The target was an Lrp/AsnC family transcriptional regulator from Lentisphaerota, or possibly one domain of it. The site was a mostly helical surface combining nonpolar side chains with polar and charged ones, many of them basic.

Target sequence: MDDVDRKILQLLQQNSRITNLKLAQAVHLAPSAVLKRVRSLERTGVISGYTARLNHRRLGLDLTVLIDIETSEKPGVMSIGGKMAAFPEVCDVYDVSGYSDYIIKVVVRDTEALNDLISRLGRIPGVLRTRTSLVMRTIKNEISPEPMP

The binder was a 68-residue minibinder that faced the site with its second and third helices and the loop between them.

Starting sequence: DPIERFRARARAFRALIESGEMSAEEAMEFLMDFAQEIFRENEDDDELWRRVLRILDDASEEFERVEQ

Computed backbone of the complex, before any changes:
């Protein structure tokens, strides 16, 4: 991956709706050359997908919460992680090292919805303990870091 | 036949440039979008990709020539 590929990735991170022509102009390549590079980045999995970013507050989802999950799962078993990932309120599920087995990020409407979610998580067999941290403010939440040399 | 569809689209845009109804820049933007559409439908066909990309570069040169 060269400096031209890194610039393509940066432009796509800023606005994935940039047209192929504008992308080619920005990196000073012929049309075929930019399409070839984008295909290569997609085909090799460097670009893993394209998604929309949603404004949770405009959807009425006012609370972002991180939840530490302790489980009775044996090492290498991730059945509880899969069950939590199926909850629509759950945005991220991380199998972590350290004292808890998972950290999940959830977005919910209000404290009543949060209590309901915590109760449903607690009913999953093998969940031993949950510990919540309310996100007071999101300063930065980029999906990926900038592609660096 | 995706190659014939692509060539036909390039010929149509060339005609619109000649008539003054479309700029070369507009034509290239549309043609590159159409190329991506073909690629999406045929992701694993490397020969098709090479042929479409070759036609695209030829069209780029031709569109600028015709506009001038």

All structures here were modelled, so every effect on binding is a prediction rather than a measurement. Each candidate was built from and compared with the reference, the best design up to that point.

## Candidate 1

In D33→W/L53→N, binder D33 on helix 2 had only grazed target N20, while L53 on helix 3 had packed against target S32, L35 and K36. The binder was expected to bind less tightly, and the starting design remained the reference. No reliable pose emerged. Polar asparagine may have been a poor substitute for leucine's hydrocarbon surface, though the bulky tryptophan could also have interfered.

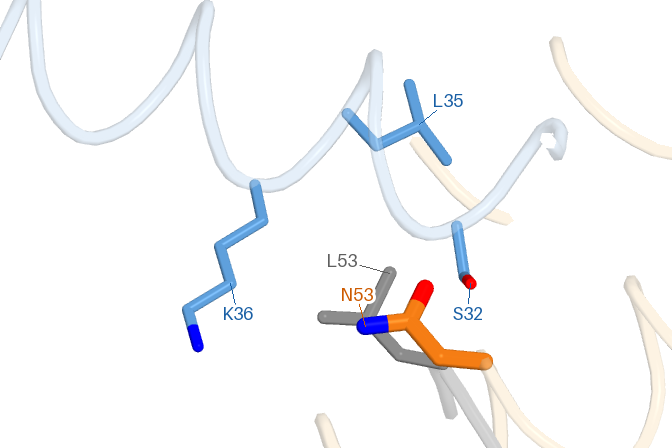
L53→N beside target S32, L35 and K36, with the old side chain gray, the new one orange and target residues blue. Each close-up shows one of several predicted models, with close polar atoms joined by dashes; the text follows the consensus of the predictions, so the two can differ.

## Candidate 2

E29→K/L53→F altered the same leucine along with binder E29 on helix 2, which had hydrogen-bonded to target T19 and rested against T19 and L21. The variant showed poorer predicted binding and was dropped. Its placement was uncertain. Phenylalanine kept position 53 nonpolar but may have been too large, and lysine brought positive charge toward an already basic surface.

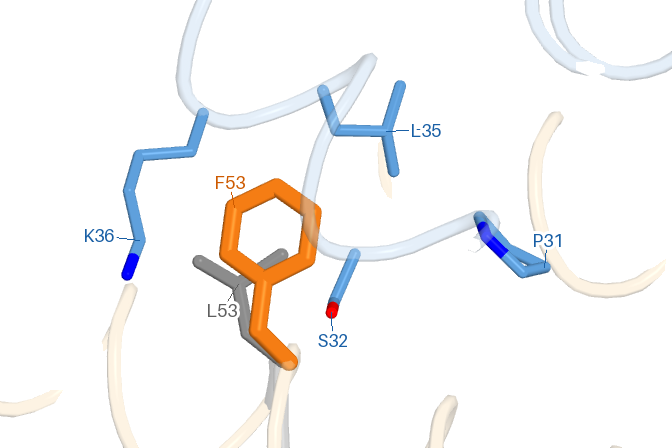
L53→F overlaid on the reference pose, near target P31, S32, L35 and K36.

## Candidate 3

D46→A/W49→D/D57→L changed helix 3. Binder D46 had formed salt bridges with target R39 and R43, W49 had lain against R39, and D57 had hydrogen-bonded to target S32, including its backbone. The variant was predicted to be affinity-lowering and was not kept. It could not be placed reliably. Charge pairing, aromatic packing and hydrogen bonding were all disturbed together, so no single change could be blamed.

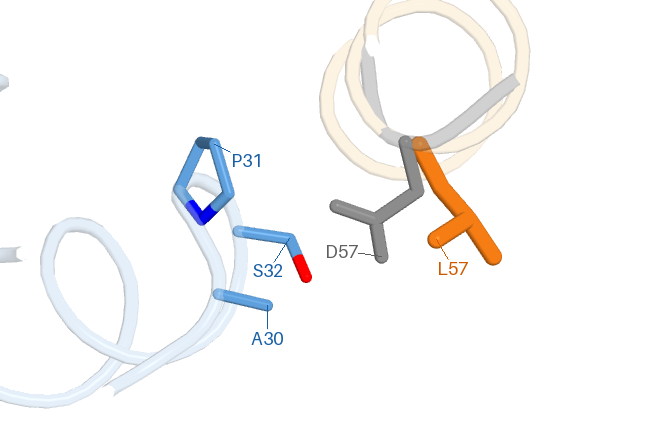
D57→L overlaid on the reference pose, near target A30, P31 and S32.

## Candidate 4

Q36→K/L53→R replaced two binder residues that had packed on target L35, one from each helix. The substitutions were computed to reduce affinity, leaving the reference unchanged. The model gave no trustworthy pose. Positive side chains plausibly made poor partners for a leucine with target K36 and R39 nearby.

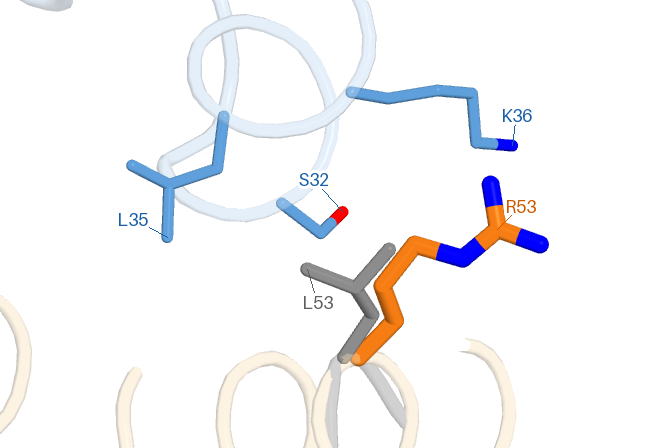
L53→R overlaid on the reference pose, near target S32, L35 and K36.

## Candidate 5

In E25→P/D46→L, binder E25 on helix 2 had hydrogen-bonded to target Q25, and D46 had paired with target R39 and R43. With these changes in place, predicted binding fell, and neither was retained. The binding geometry was unresolved. Leucine could not pair with arginine, and proline, lacking a backbone amide hydrogen, may have disturbed the helix.

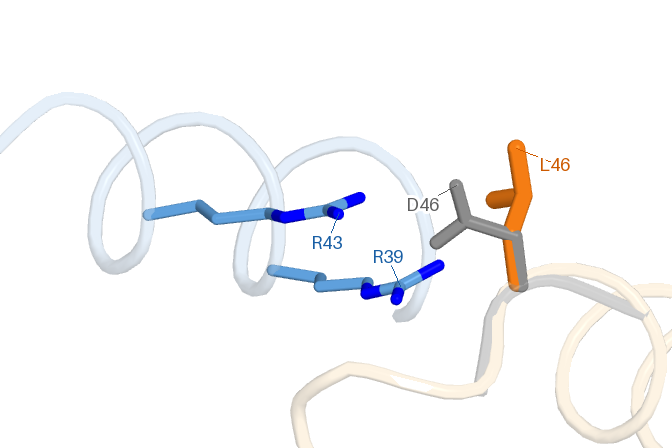
D46→L overlaid on the reference pose, near target R39 and R43.

## Candidate 6

S60→H changed a helix 3 serine that had scarcely reached target P31. The binder was expected to bind more tightly, and this became the reference. Histidine packed against P31, although binder E25 lost its hydrogen bond to target Q25. The gain belonged to this lone change, probably because the larger, flat side chain could reach and cover the proline ring.

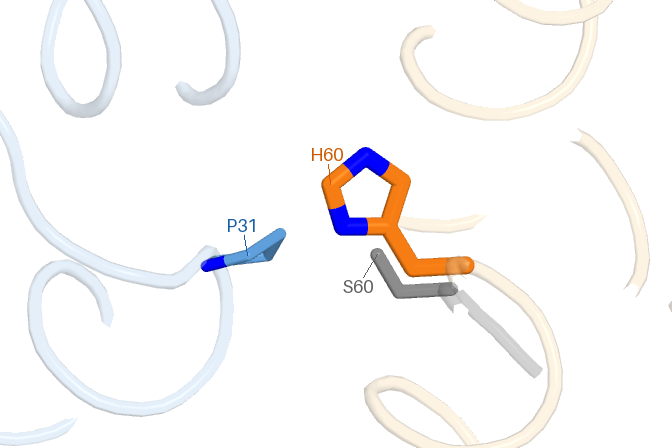
S60→H beside target P31.

## Candidate 7

D46→W/D57→L removed the binder aspartates that had engaged target R39 and R43 at one end of helix 3 and target S32 further along. The variant showed much poorer predicted binding and was discarded. No dependable pose was found. Nonpolar replacements likely left those polar target groups without suitable partners.

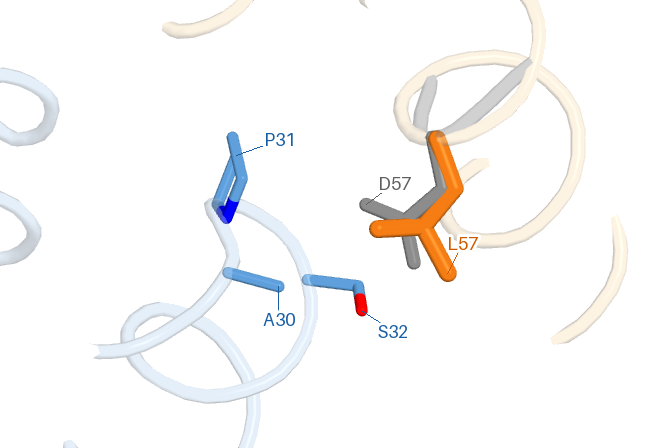
D57→L overlaid on the reference pose, beside target A30, P31 and S32.

## Candidate 8

In F30→L/L56→V, binder F30 on helix 2 had made no consistent target contact, while L56 on helix 3 had packed on target P31. The variant was predicted to be affinity-enhancing and became the reference. V56 packed on target L35, and L30 remained uninvolved. Binder R40 gained a salt bridge to target E42, and the backbone of E43 bonded to target R43, while Q36 left target L35. The smaller side chains may have let the helices settle differently, but neither change was tested alone.

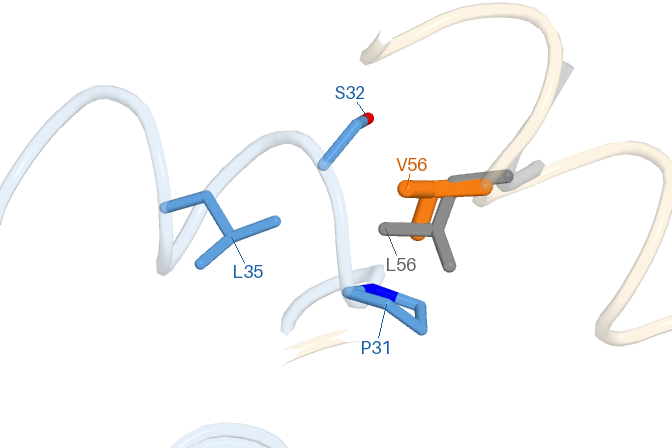
L56→V beside target P31, S32 and L35.

## Candidate 9

A35→Q/D57→E lengthened binder A35, which had brushed target L35 from helix 2, and D57, the hydrogen-bonding partner of target S32. The substitutions were computed to reduce affinity sharply and were rejected. The complex could not be modelled confidently. Glutamate preserved the charge, but its extra methylene may have spoiled the geometry at S32, or glutamine may have crowded the interface.

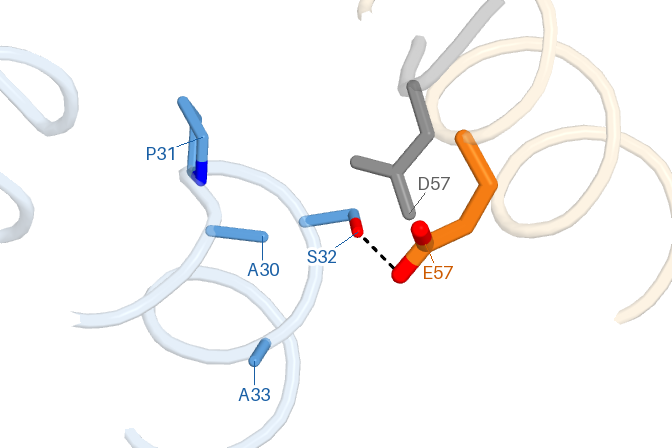
D57→E beside target A30, P31, S32 and A33.

## Candidate 10

F39→E/R40→Y changed neighbors on helix 2. Binder F39 had packed on target L35 and R39, and R40 had paired with target E42. With both changes in place, predicted binding rose, giving a new reference.

Binder E39 formed salt bridges with target R39 and R43, while Y40 packed on target R39 and E42 and hydrogen-bonded to the latter. Binder E43 also paired with target R39, and Q36 and W49 packed on target L35. Binder D46 lost its salt bridges, suggesting that the arginines could be served well from other positions.

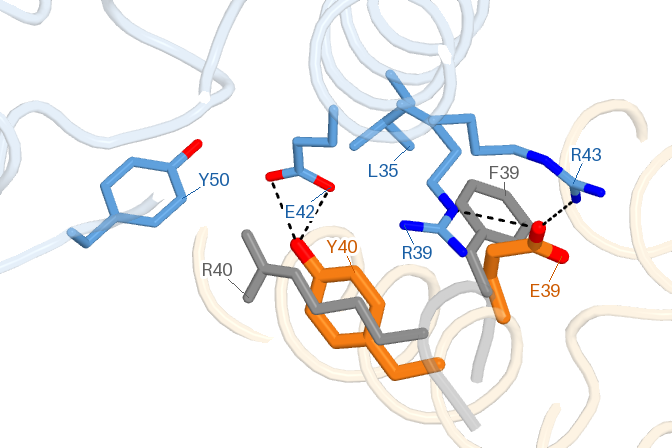
F39→E/R40→Y beside target L35, R39, E42, R43 and Y50.

## Candidate 11

In M28→T/E43→P, binder M28 on helix 2 had spanned target L21 and P31. Loop residue E43 had paired with target R39 and bonded through its backbone to R43. The binder was expected to bind less tightly, so the reference stood. Threonine reached only L21, and proline kept the backbone bond but lost the salt bridge. Binder E39 also sat near the like-charged target E42. Reduced packing and poorer charge matching may both have contributed.

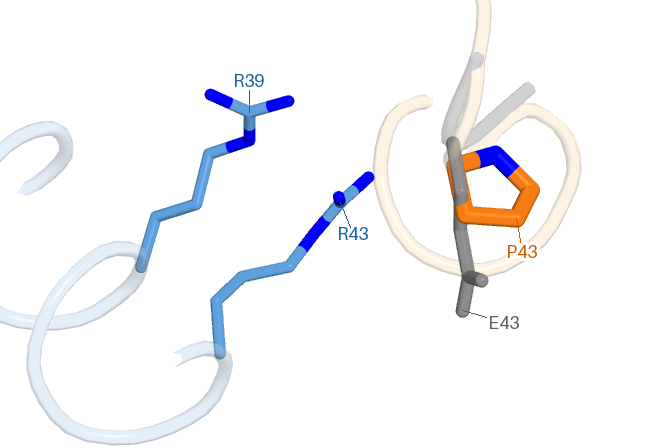
E43→P beside target R39 and R43.

## Candidate 12

E39→L/L53→V replaced binder E39, the partner of target R39 and R43, and L53, which had covered target S32, L35 and K36. The variant showed far poorer predicted binding and was set aside. L39 merely skimmed target L35, and V53 packed only on S32. Binder Q36 and V56 also lost L35. The likely cost was losing salt bridges and nonpolar packing together.

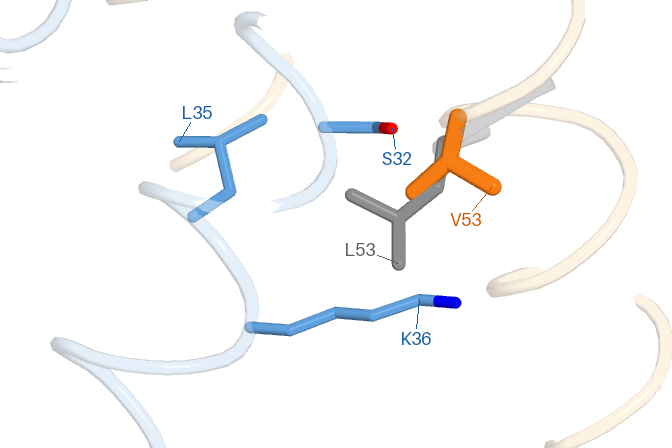
L53→V beside target S32, L35 and K36.

## Candidate 13

In M32→I/D57→E, binder M32 on helix 2 had nestled among target N20, L21, P31 and L35, while D57 had bonded to target S32. The variant was predicted to be strongly affinity-lowering and went no further. Isoleucine retained only N20 and L35, glutamate hardly met S32, and binder E29 lost target T19. Branched isoleucine apparently lacked methionine's reach, and the longer acid again seemed mismatched to S32.

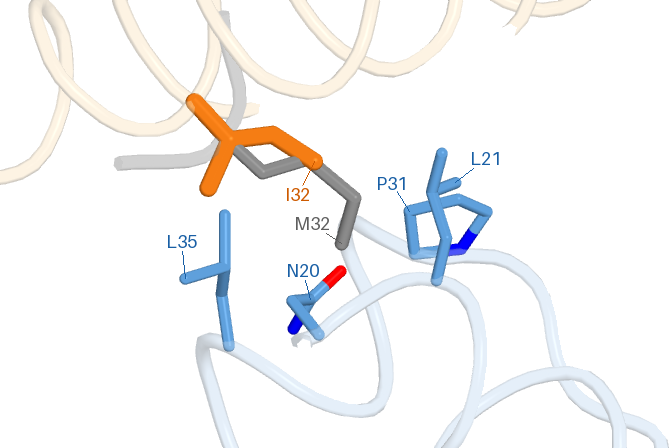
M32→I beside target N20, L21, P31 and L35.

## Candidate 14

M32→W/E39→Q/Y40→N altered that same binder methionine, the glutamate paired with target R39 and R43, and the tyrosine lying on target R39 and E42. The substitutions were computed to reduce affinity greatly and were not adopted. No credible pose resulted. Tryptophan may have overfilled methionine's space, while the amides gave up a charge and an aromatic ring.

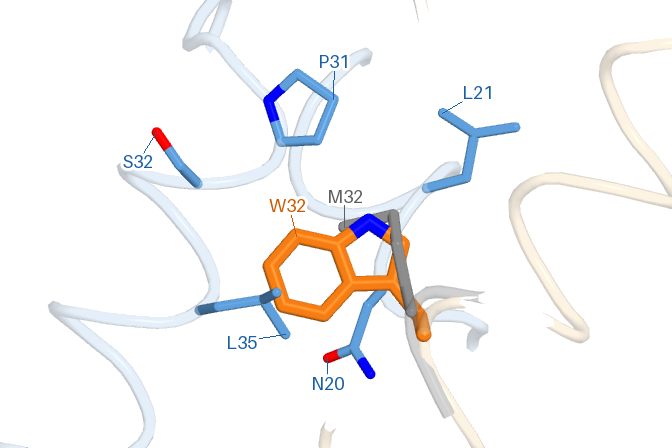
M32→W overlaid on the reference pose, near target N20, L21, P31, S32 and L35.

## Candidate 15

In E29→P/Y40→A/E43→R, binder E29 had contacted target T19 and L21 and paired with K22. Y40 had engaged target R39 and E42, and E43 had bonded to target R39 and R43. With these changes in place, predicted binding stayed about level, and the reference was retained.

Proline kept only the packing on T19 and L21, and alanine made no lasting contact. The new arginine packed on target R43 despite their like charges and kept the backbone bond. Binder D46 and W49 re-engaged target R39, perhaps compensating, but the contacts did not fully explain this tolerance.

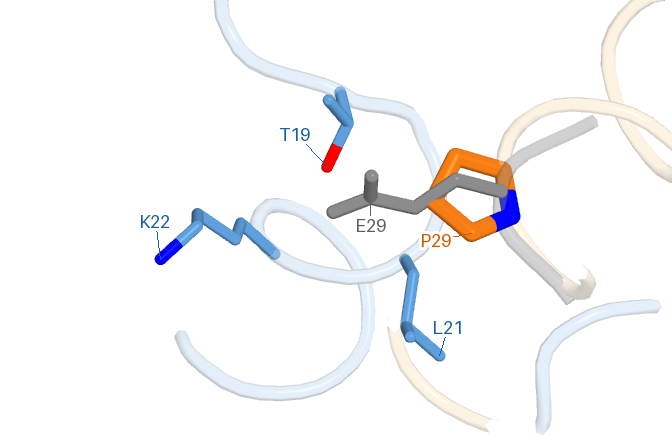
E29→P beside target T19, L21 and K22.

## Candidate 16

In Q36→M/R50→E/F63→Y, binder Q36 had hydrogen-bonded to target N20 and packed on L35, while R50 and F63 on helix 3 had no steady target partners. The binder was expected to bind more tightly, and all three changes entered the reference. M36 packed on target L35 and R39, E50 formed a salt bridge with target K36, and Y63 made no stable contact. Wider packing and better charge matching were plausible causes, though their shares could not be separated.

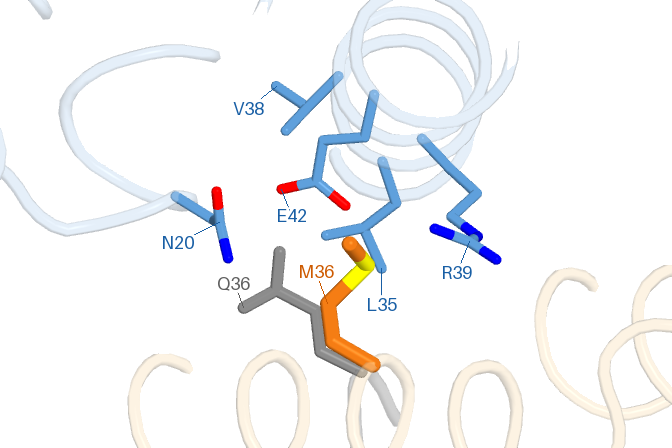
Q36→M beside target N20, L35, V38, R39 and E42.

## Candidate 17

D44→N/L53→M changed binder D44, a loop residue without a steady target contact, and the leucine on target S32, L35 and K36. The variant showed poorer predicted binding and was not carried forward. Methionine kept those partners and N44 hydrogen-bonded to target R43, but binder Y40 and E43 lost contacts with target R39 as D46 and W49 gained them. These exchanges offered no clear explanation for the decline.

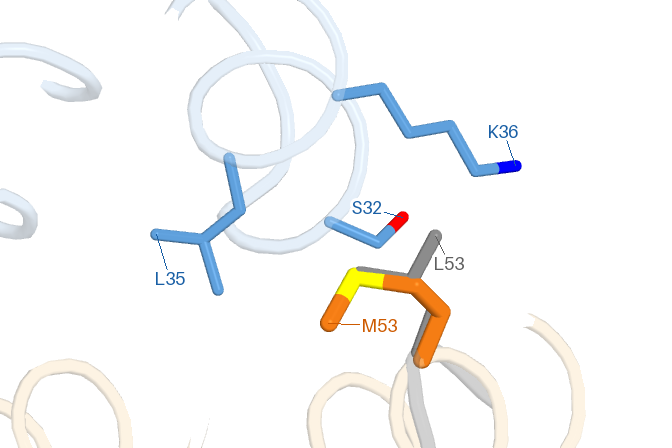
L53→M beside target S32, L35 and K36.

## The resulting design

Candidate 16 was the best overall, carrying F30→L/Q36→M/F39→E/R40→Y/R50→E/L56→V/S60→H/F63→Y. It was predicted to bind far better than the starting design, with a confidently modelled interface.

Final sequence: DPIERFRARARAFRALIESGEMSAEEAMELLMDFAMEIEYENEDDDELWERVLRIVDDAHEEYERVEQ

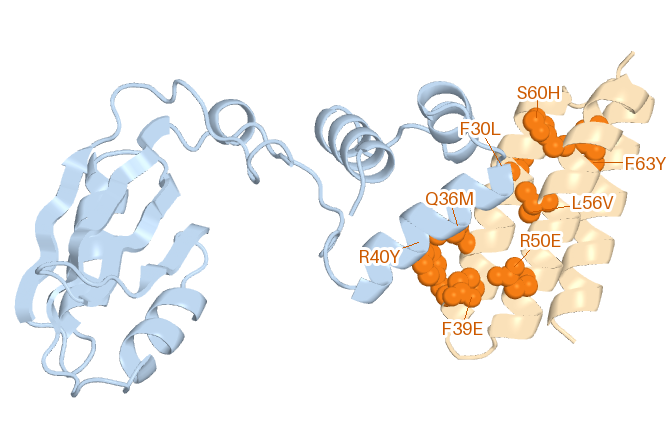
The final complex, with the target pale blue, the binder pale orange and side chains that differ from the start as orange spheres.

The predictions favored close nonpolar packing over target L21, P31 and L35. Binder M28, M32, M36, W49, L53 and V56 supplied it, with H60 against P31 the only improvement isolated by a single change. Methionine at 32 and leucine at 53 appeared best left alone, since every candidate replacing either fared worse, though always alongside other changes.

Around that patch, the predictions favored binder acids: E25 and E29 for target K22, E50 for target K36, and E39 and E43 for target R39 and R43. Binder Y40 added contact with target R39 and E42, although it, E29 and E43 could be replaced together at little predicted cost. Target S32 seemed to need the short aspartate at binder position 57.

The predictions argued against leucine or glutamate at binder 57, isoleucine or tryptophan at 32, positive charges at 36 and 53 together, and removing the acid at 39.